User: What is the target?

Advisor: It is uL18, a protein of the large subunit of the bacterial ribosome.

User: These are the starting sequences.

Target: MAQTSPKERLKRRHARIRASVKGTHERPRLSVFRSSKHTQAQIIDDAKGVTLISVSDLKMKKKGTKQEQAVYVGEELAKKALEKGIKKVVFDRGGFRYQGRVRALADAARKGGLSF

Binder: GEYEYSDKENMSREELIEYVREVAEFHKRNVRRPSPEQVEENILEQFEEAFRKARRDLVRRVVRRVLRQ

Folding the sequences together gives this model.
């Protein structure tokens, strides 16, 4: 019997509309995640609903600072992306601030050849 | 020497579960209906080859639990 309010219905509709405007095969979405111990990134084809590339700092041969780990992830992401012919991406600005590890990753990915 | 790489690969069972859970949640958040098989393989390929066989069953169980929520 519970019904959502008119405001809630409108908010959900707007959220669904914004969620449908996202990366494509030609310009997939670069999404970043960081936890207390690890930095991860994915390149996602939202039209097909698949992750094209997933990279983490686990294979980093030498333990670095968290910023160095973020740089490693950005570099590896760009390398794997270019190997798959992906050069242009859309950076996911979700709930993460563009600073610290997120910025370090993004800068490294750009230096490695990704355009965004 | 100081081979930090091998230290990261010597995750405890609890650390491994938490890592796999975090990665699977990241896939779930970013892929509307992720394939369990693709998520499992994406995680396993992040490990050195020597650890993949031993960790496969755990990775599979944790991924499928996360994706079933």
């Amino acid at each position: 019997m519970a019904q959502t309010s008119p405001k809630e219905r409108l908010k959900r509709r707007h959220a669904r509309i914004r969620a449908s405007v996202k990366g494509t095969h030609e310009r997939p979405r670069l999404s970043v995640f960081r936890s207390s111990k690890h930095t991860q990134a994915q390149i996602i084809d939202d039209a097909k609903g698949v992750t094209l590339i997933s990279v983490s700092d686990l294979k980093m041969k030498k333990k670095g600072t968290k910023q160095e780990q973020a740089v490693y992830v950005g570099e590896e992401l760009a390398k794997k992306a270019l190997e798959k012919g992906i050069k242009k991406v859309v950076f996911d600005r979700g709930g993460f601030r563009y600073q610290g590890r997120v910025r370090a990753l993004a800068d490294a990915a750009r230096k490695g050849g990704l355009s965004f | 020497g100081e081979y930090e790489y091998s230290d990261k690969e010597n995750m405890s069972r609890e650390e491994l579960i938490e890592y796999v859970r975090e990665v699977a949640e990241f896939h779930k958040r970013n892929v509307r209906r992720p394939s369990p098989e693709q998520v499992e393989e994406n995680i396993l390929e992040q490990f050195e080859e020597a650890f993949r066989k031993a960790r496969r069953d755990l990775v599979r169980r944790v991924v499928r639990r996360v994706l079933r929520q």

Where does this 69-residue minibinder sit?

Advisor: Its first two helices lie against the target's strands around Ser31, Gln42 and Ser56, and nearby loops that include Leu58. All structures and binding outcomes here come from a predictive model, not from measurement.

User: Each step mutates the template, meaning the best binder so far. Take aspartate in place of both Glu22 and Phe26, and alanine in place of Val23. Phe26 rests on the target's Ser31 to Phe33 and Gln40 to Gln42, while the others only graze the target. Is this a worse binder?

Advisor: Yes, it is predicted to bind far worse, with no reliable pose. Swapping a broad ring for a small charge is a plausible cause, though the mutations can't be separated.

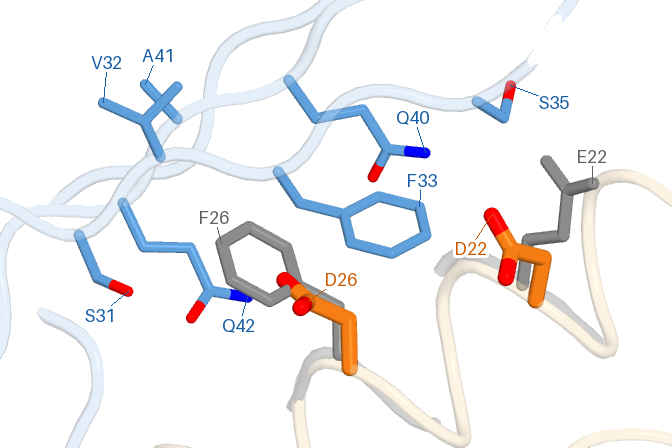
Aspartate in place of Phe26 and Glu22, overlaid on the template's pose near target Phe33 and Gln40, with old side chains gray, new ones orange and target residues blue. The close-ups each come from a single predicted structure, whose polar contacts are dashed; the text counts only contacts that most of the models share.

User: Classify the effect of histidine in place of Phe26, phenylalanine in place of Glu45 and serine in place of Gln46. Glu45 makes a backbone hydrogen bond to target Lys59, and Gln46 hydrogen-bonds to target Ser56.

Advisor: Predicted binding is sharply decreased, and the placement is uncertain. Histidine is smaller and more polar than phenylalanine, and serine may not reach Ser56.

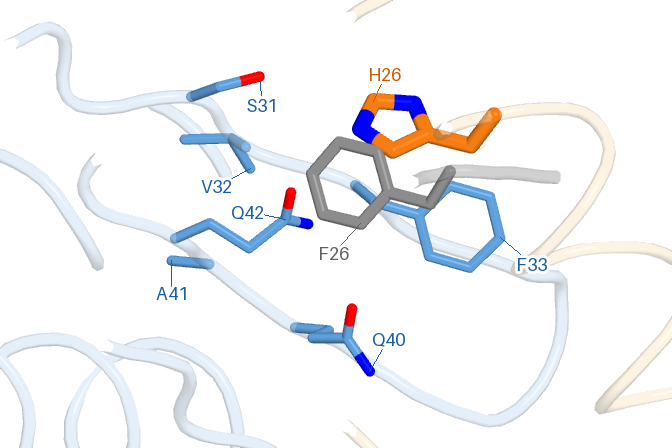
Histidine in place of Phe26, by target Ser31, Phe33 and Gln42.

User: Asn30 hydrogen-bonds to the target's Arg29 and Ser31 and leans on its Ile44. Can I order leucine in place of Asn30 without worrying about losing binding?

Advisor: No, predicted binding drops steeply, and no clear pose emerges. Leucine is similar in size, but its side chain cannot hydrogen-bond, which probably leaves polar target groups unsatisfied.

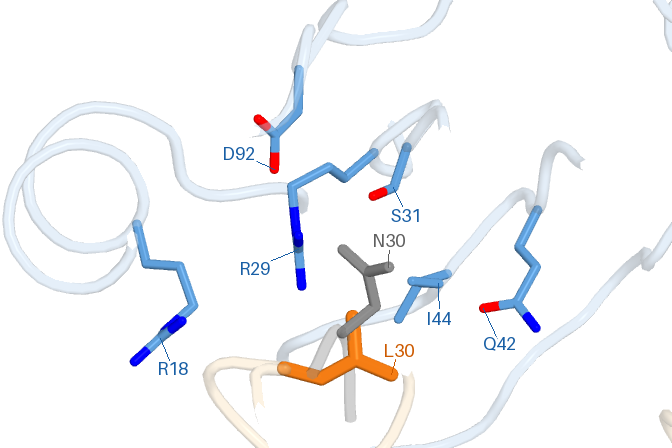
Leucine in place of Asn30, by target Arg29, Ser31 and Ile44.

User: With aspartate in place of that same Asn30, would binding suffer?

Advisor: Yes, it is expected to suffer badly, with no trustworthy pose. An acid might seem to suit target Arg29, but aspartate lacks the amide's hydrogen-bond donor and is costly to bury. The site seems to need a neutral amide.

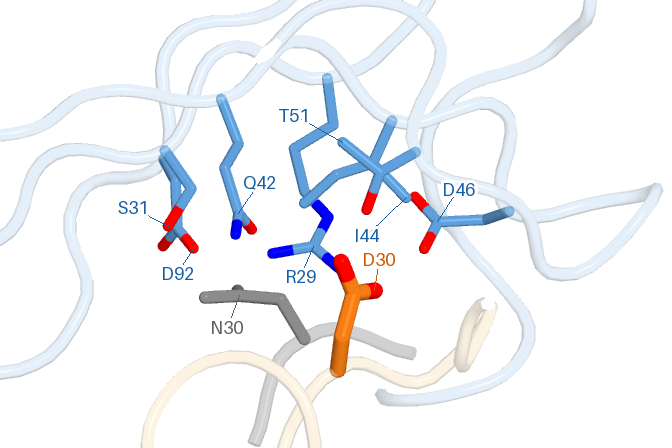
Aspartate in place of Asn30, overlaid on the template's pose near target Arg29 and Ser31.

User: Characterise the outcome of tyrosine in place of Val23, proline in place of the binder's Arg29 and aspartate in place of Asn30. Val23 brushes target Gln40, and the binder's Arg29 brushes target Phe33.

Advisor: Severely impaired binding is predicted, without a settled pose. The aspartate does that alone, so this says little about the other two mutations.

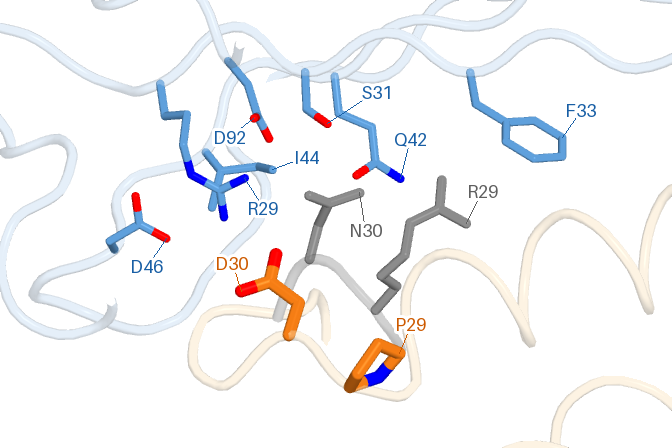
Aspartate in place of Asn30 and proline in place of binder Arg29, overlaid on the template's pose near target Ser31 and Phe33.

User: Consider leucine in place of Phe26, asparagine in place of Glu45 and phenylalanine in place of Arg52, which sits near the like charge of target Lys59. Is that worse than the template?

Advisor: Yes, it is predicted to bind worse, and its pose is unreliable. Leucine is hydrophobic but lacks a flat ring, and any relief from removing the charge doesn't appear to compensate for the other changes.

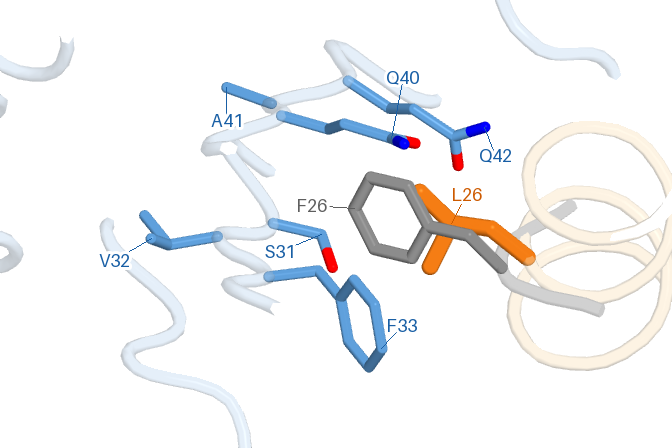
Leucine in place of Phe26, by target Val32, Phe33 and Gln42.

User: How would you classify aspartate in place of both Phe26 and Gln46, with arginine in place of Val31? Val31 nestles against target Gly49 and Val50.

Advisor: Greatly decreased binding, in the prediction, with no convincing pose. Charges replace two nonpolar contacts and a neutral hydrogen-bonding group, and any of these could be responsible.

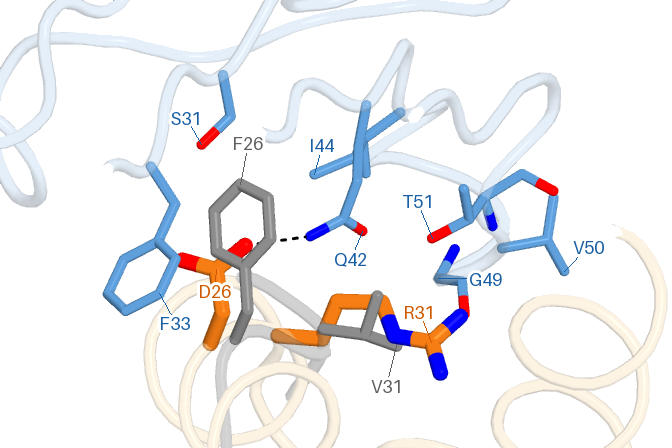
Aspartate in place of Phe26 and arginine in place of Val31, by target Phe33, Gly49 and Val50.

User: Tyr19 lies against target His38 and Leu58 and hydrogen-bonds to Ser56. Can I safely order phenylalanine in place of Tyr19, proline in place of Phe26 and glutamate in place of Gln46?

Advisor: No, binding is expected to fall a long way, and the model finds no firm placement. Proline removes the ring and probably distorts the first helix, which could mask whatever the others do.

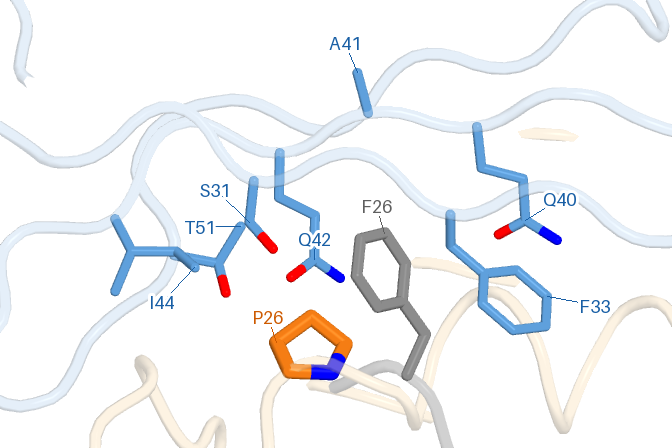
Proline in place of Phe26, overlaid on the template's pose near target Phe33 and Gln42.

User: Would binding suffer with serine in place of Asn30, arginine in place of Phe47 and phenylalanine in place of Glu48? Phe47 contacts target Leu58, and Glu48 skims target Lys59.

Advisor: Yes, heavily, according to the prediction, which leaves the pose unresolved. Serine may be too short for Asn30's hydrogen bonds, and arginine is a poor partner for leucine.

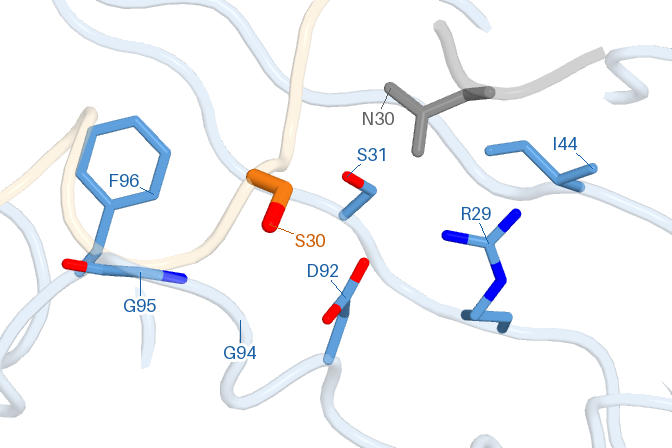
Serine in place of Asn30, by target Arg29, Ser31 and Ile44.

User: Glu22 only lightly touches target Phe33, Ser35 and Gln40. Characterise arginine in place of Glu22.

Advisor: Strongly impaired binding is predicted, with no dependable pose. Such light contacts don't explain it. The target is rich in lysine and arginine, so charge repulsion is one possibility.

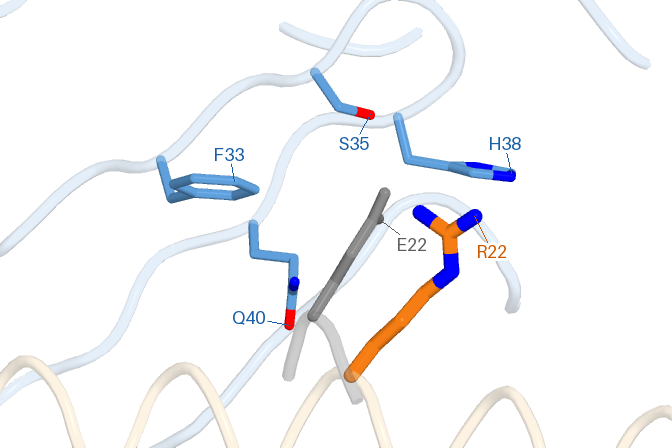
Arginine in place of Glu22, by target Phe33, Ser35 and Gln40.

User: Is the binder worse with tryptophan in place of Phe47, the residue against target Leu58?

Advisor: No, it is predicted to bind better. Trp47 still rests on Leu58, and its larger ring probably covers that hydrophobic side chain more fully. This design becomes the template.

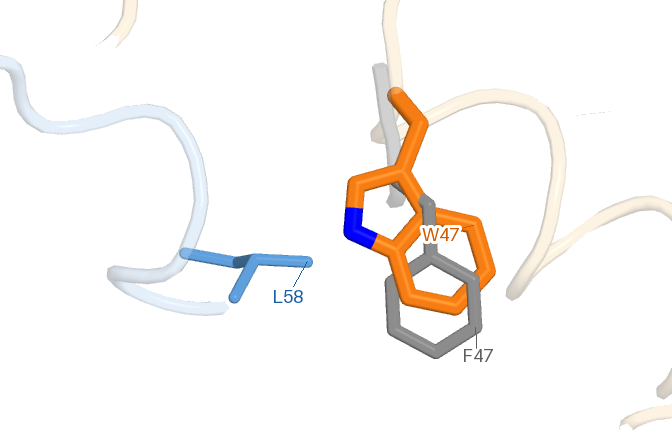
Tryptophan in place of Phe47, by target Leu58.

User: Classify glutamate in place of Ser6, phenylalanine in place of the binder's Arg29 and tyrosine in place of Asn30. In this template Ser6 touches target Lys61, and Asn30 also hydrogen-bonds to target Gln42.

Advisor: Predicted binding is much decreased, and the pose is in doubt. Tyrosine seems too bulky for Asn30's polar niche, although its effect isn't isolated.

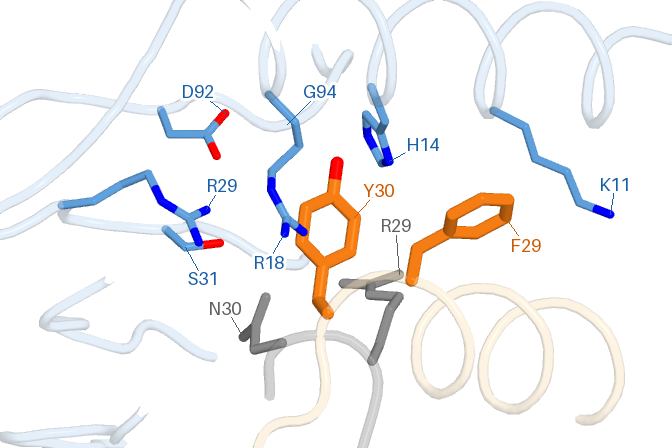
Tyrosine in place of Asn30 and phenylalanine in place of binder Arg29, by target His14, Arg29 and Ser31.

User: Lys8 now forms a salt bridge with target Asp57, hydrogen-bonds to the backbone of Asp57 and Leu58, and lies against Leu58. Can I order valine in place of Lys8 without risking binding?

Advisor: No, a large drop is predicted. Val8 still touches Leu58, but the salt bridge and hydrogen bonds vanish, which is the likely cause. Elsewhere, binder His27 loses its hydrogen bond to target Gln42, and binder Arg29 meets target His14.

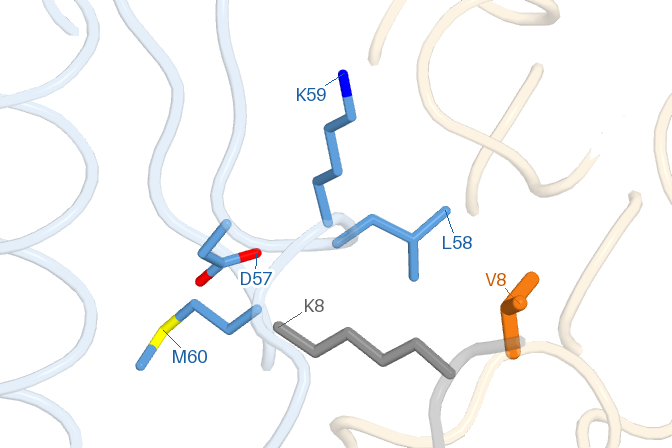
Valine in place of Lys8, by target Asp57 and Leu58.

User: Would binding suffer with glutamine in place of Tyr19, methionine in place of Phe26 and aspartate in place of Asn42, which sits against target Ser54?

Advisor: Yes, the model expects it to suffer greatly and gives no secure pose. Losing two aromatic rings probably strips away much of the first helix's packing.

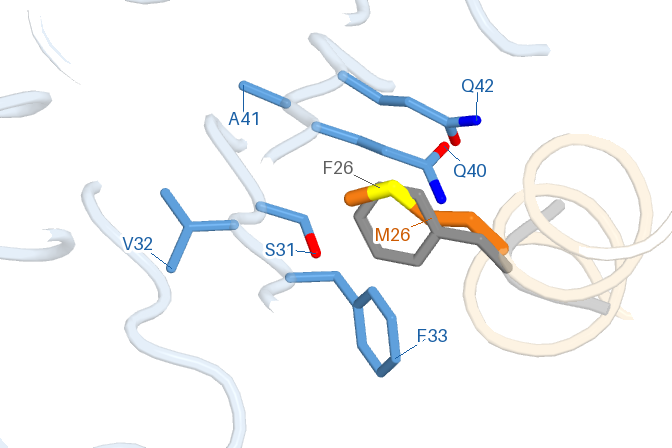
Methionine in place of Phe26, by target Ser31, Phe33 and Gln42.

User: Characterise glutamate in place of Tyr3, alanine in place of Val23 and tyrosine in place of Asn30. Tyr3 has no lasting target contact, and Val23 grazes target Gln40 and Gln42.

Advisor: Badly impaired binding is predicted, with an uncertain placement. Losing Asn30 is the main suspect, since every variant replacing it fares this way.

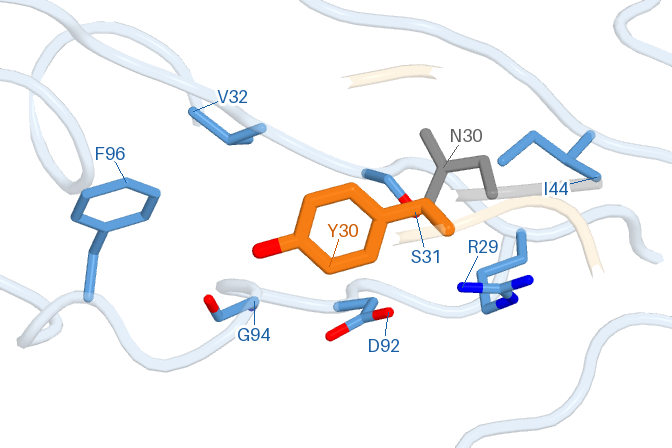
Tyrosine in place of Asn30, by target Arg29, Ser31 and Ile44.

User: Is the binder worse with threonine in place of Val31, which touches target Gly49 and Val50?

Advisor: Yes, it is predicted to bind worse. Thr31 keeps Gly49 but loses Val50, and binder Lys8 slips off target Leu58. Threonine has valine's shape with a hydroxyl for one methyl, so this spot seems to prefer a nonpolar group.

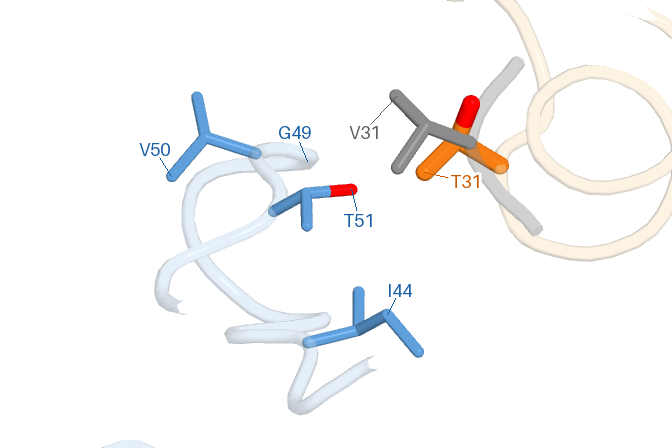
Threonine in place of Val31, by target Gly49 and Val50.

User: Classify glutamate in place of Tyr5, phenylalanine in place of Lys8 and arginine in place of Val31. Tyr5 just reaches target Lys61, and Lys8 pairs with target Asp57.

Advisor: Steeply decreased binding is predicted, with no credible pose. That fits the single mutations at Lys8 and Val31, as both the salt bridge and the small nonpolar side chain are gone.

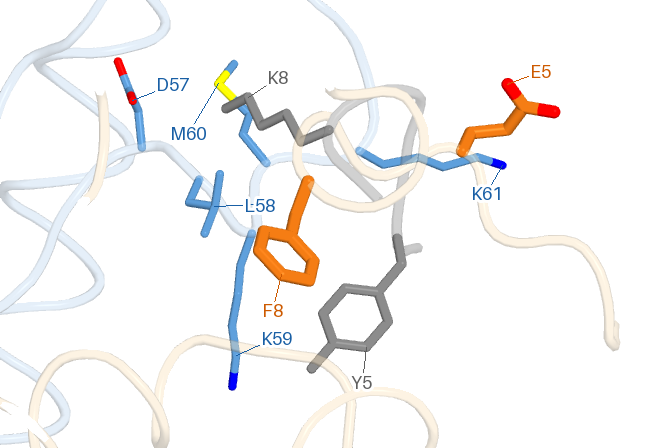
Phenylalanine in place of Lys8 and glutamate in place of Tyr5, overlaid on the template's pose near target Asp57 and Lys61.

User: Can I order tyrosine in place of Ser6, phenylalanine in place of Tyr19 and serine in place of Val23 without losing binding? Those residues respectively touch target Lys61, hydrogen-bond to Ser56 while resting on His38 and Leu58, and graze Gln40 and Gln42.

Advisor: Yes, predicted binding improves greatly. Tyr6 lies against target His38, Leu58 and Lys63. Phe19 gives up the hydrogen bond but contacts His38, Gln40, Ser56 and Leu58, and Ser23 hydrogen-bonds to Gln40. Binder Glu45 gains a backbone hydrogen bond to target Lys59 and binder Gln46 settles against target Ser56, while Lys8 leaves Leu58.

More aromatic cover and a polar partner for Gln40 may both help, but no mutation can be credited alone. All three are carried forward.

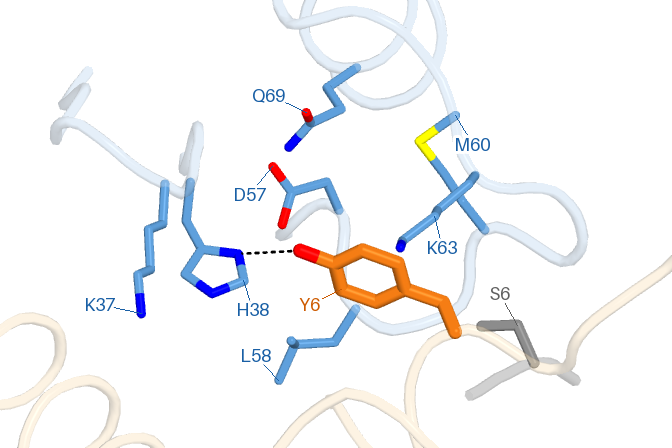
Tyrosine in place of Ser6, by target His38, Leu58 and Lys63.

User: Which design is best overall?

Advisor: That one, with Tyr6, Phe19, Ser23 and Trp47. Its interface is modelled with confidence, and it is predicted to bind far better than the starting design.

Final binder: GEYEYYDKENMSREELIEFVRESAEFHKRNVRRPSPEQVEENILEQWEEAFRKARRDLVRRVVRRVLRQ

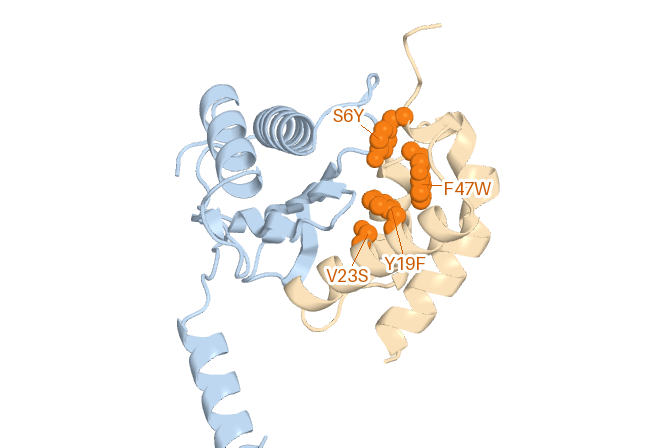
The final complex, with the target pale blue, the binder pale orange and side chains that differ from the start as orange spheres.

User: What does this target want from a binder?

Advisor: The predictions favor asparagine at binder position 30, hydrogen-bonding to target Arg29, Ser31 and Gln42, and nonpolar valine at 31 against target Gly49 and Val50. They favor phenylalanine at 26 across the strands and glutamine at 46 by target Ser56, though these are only ever changed alongside other residues. Around target Leu58 they favor aromatic rings: tryptophan at 47 and, as a set with serine at 23, tyrosine at 6 and phenylalanine at 19.

They argue against replacing Asn30, even with a similar shape, against making position 31 polar, and against putting arginine in place of Glu22, which hydrogen-bonds to target Ser35 in the final model. Lys8 also seems best kept, although its contacts with target Asp57 are not prominent in that model.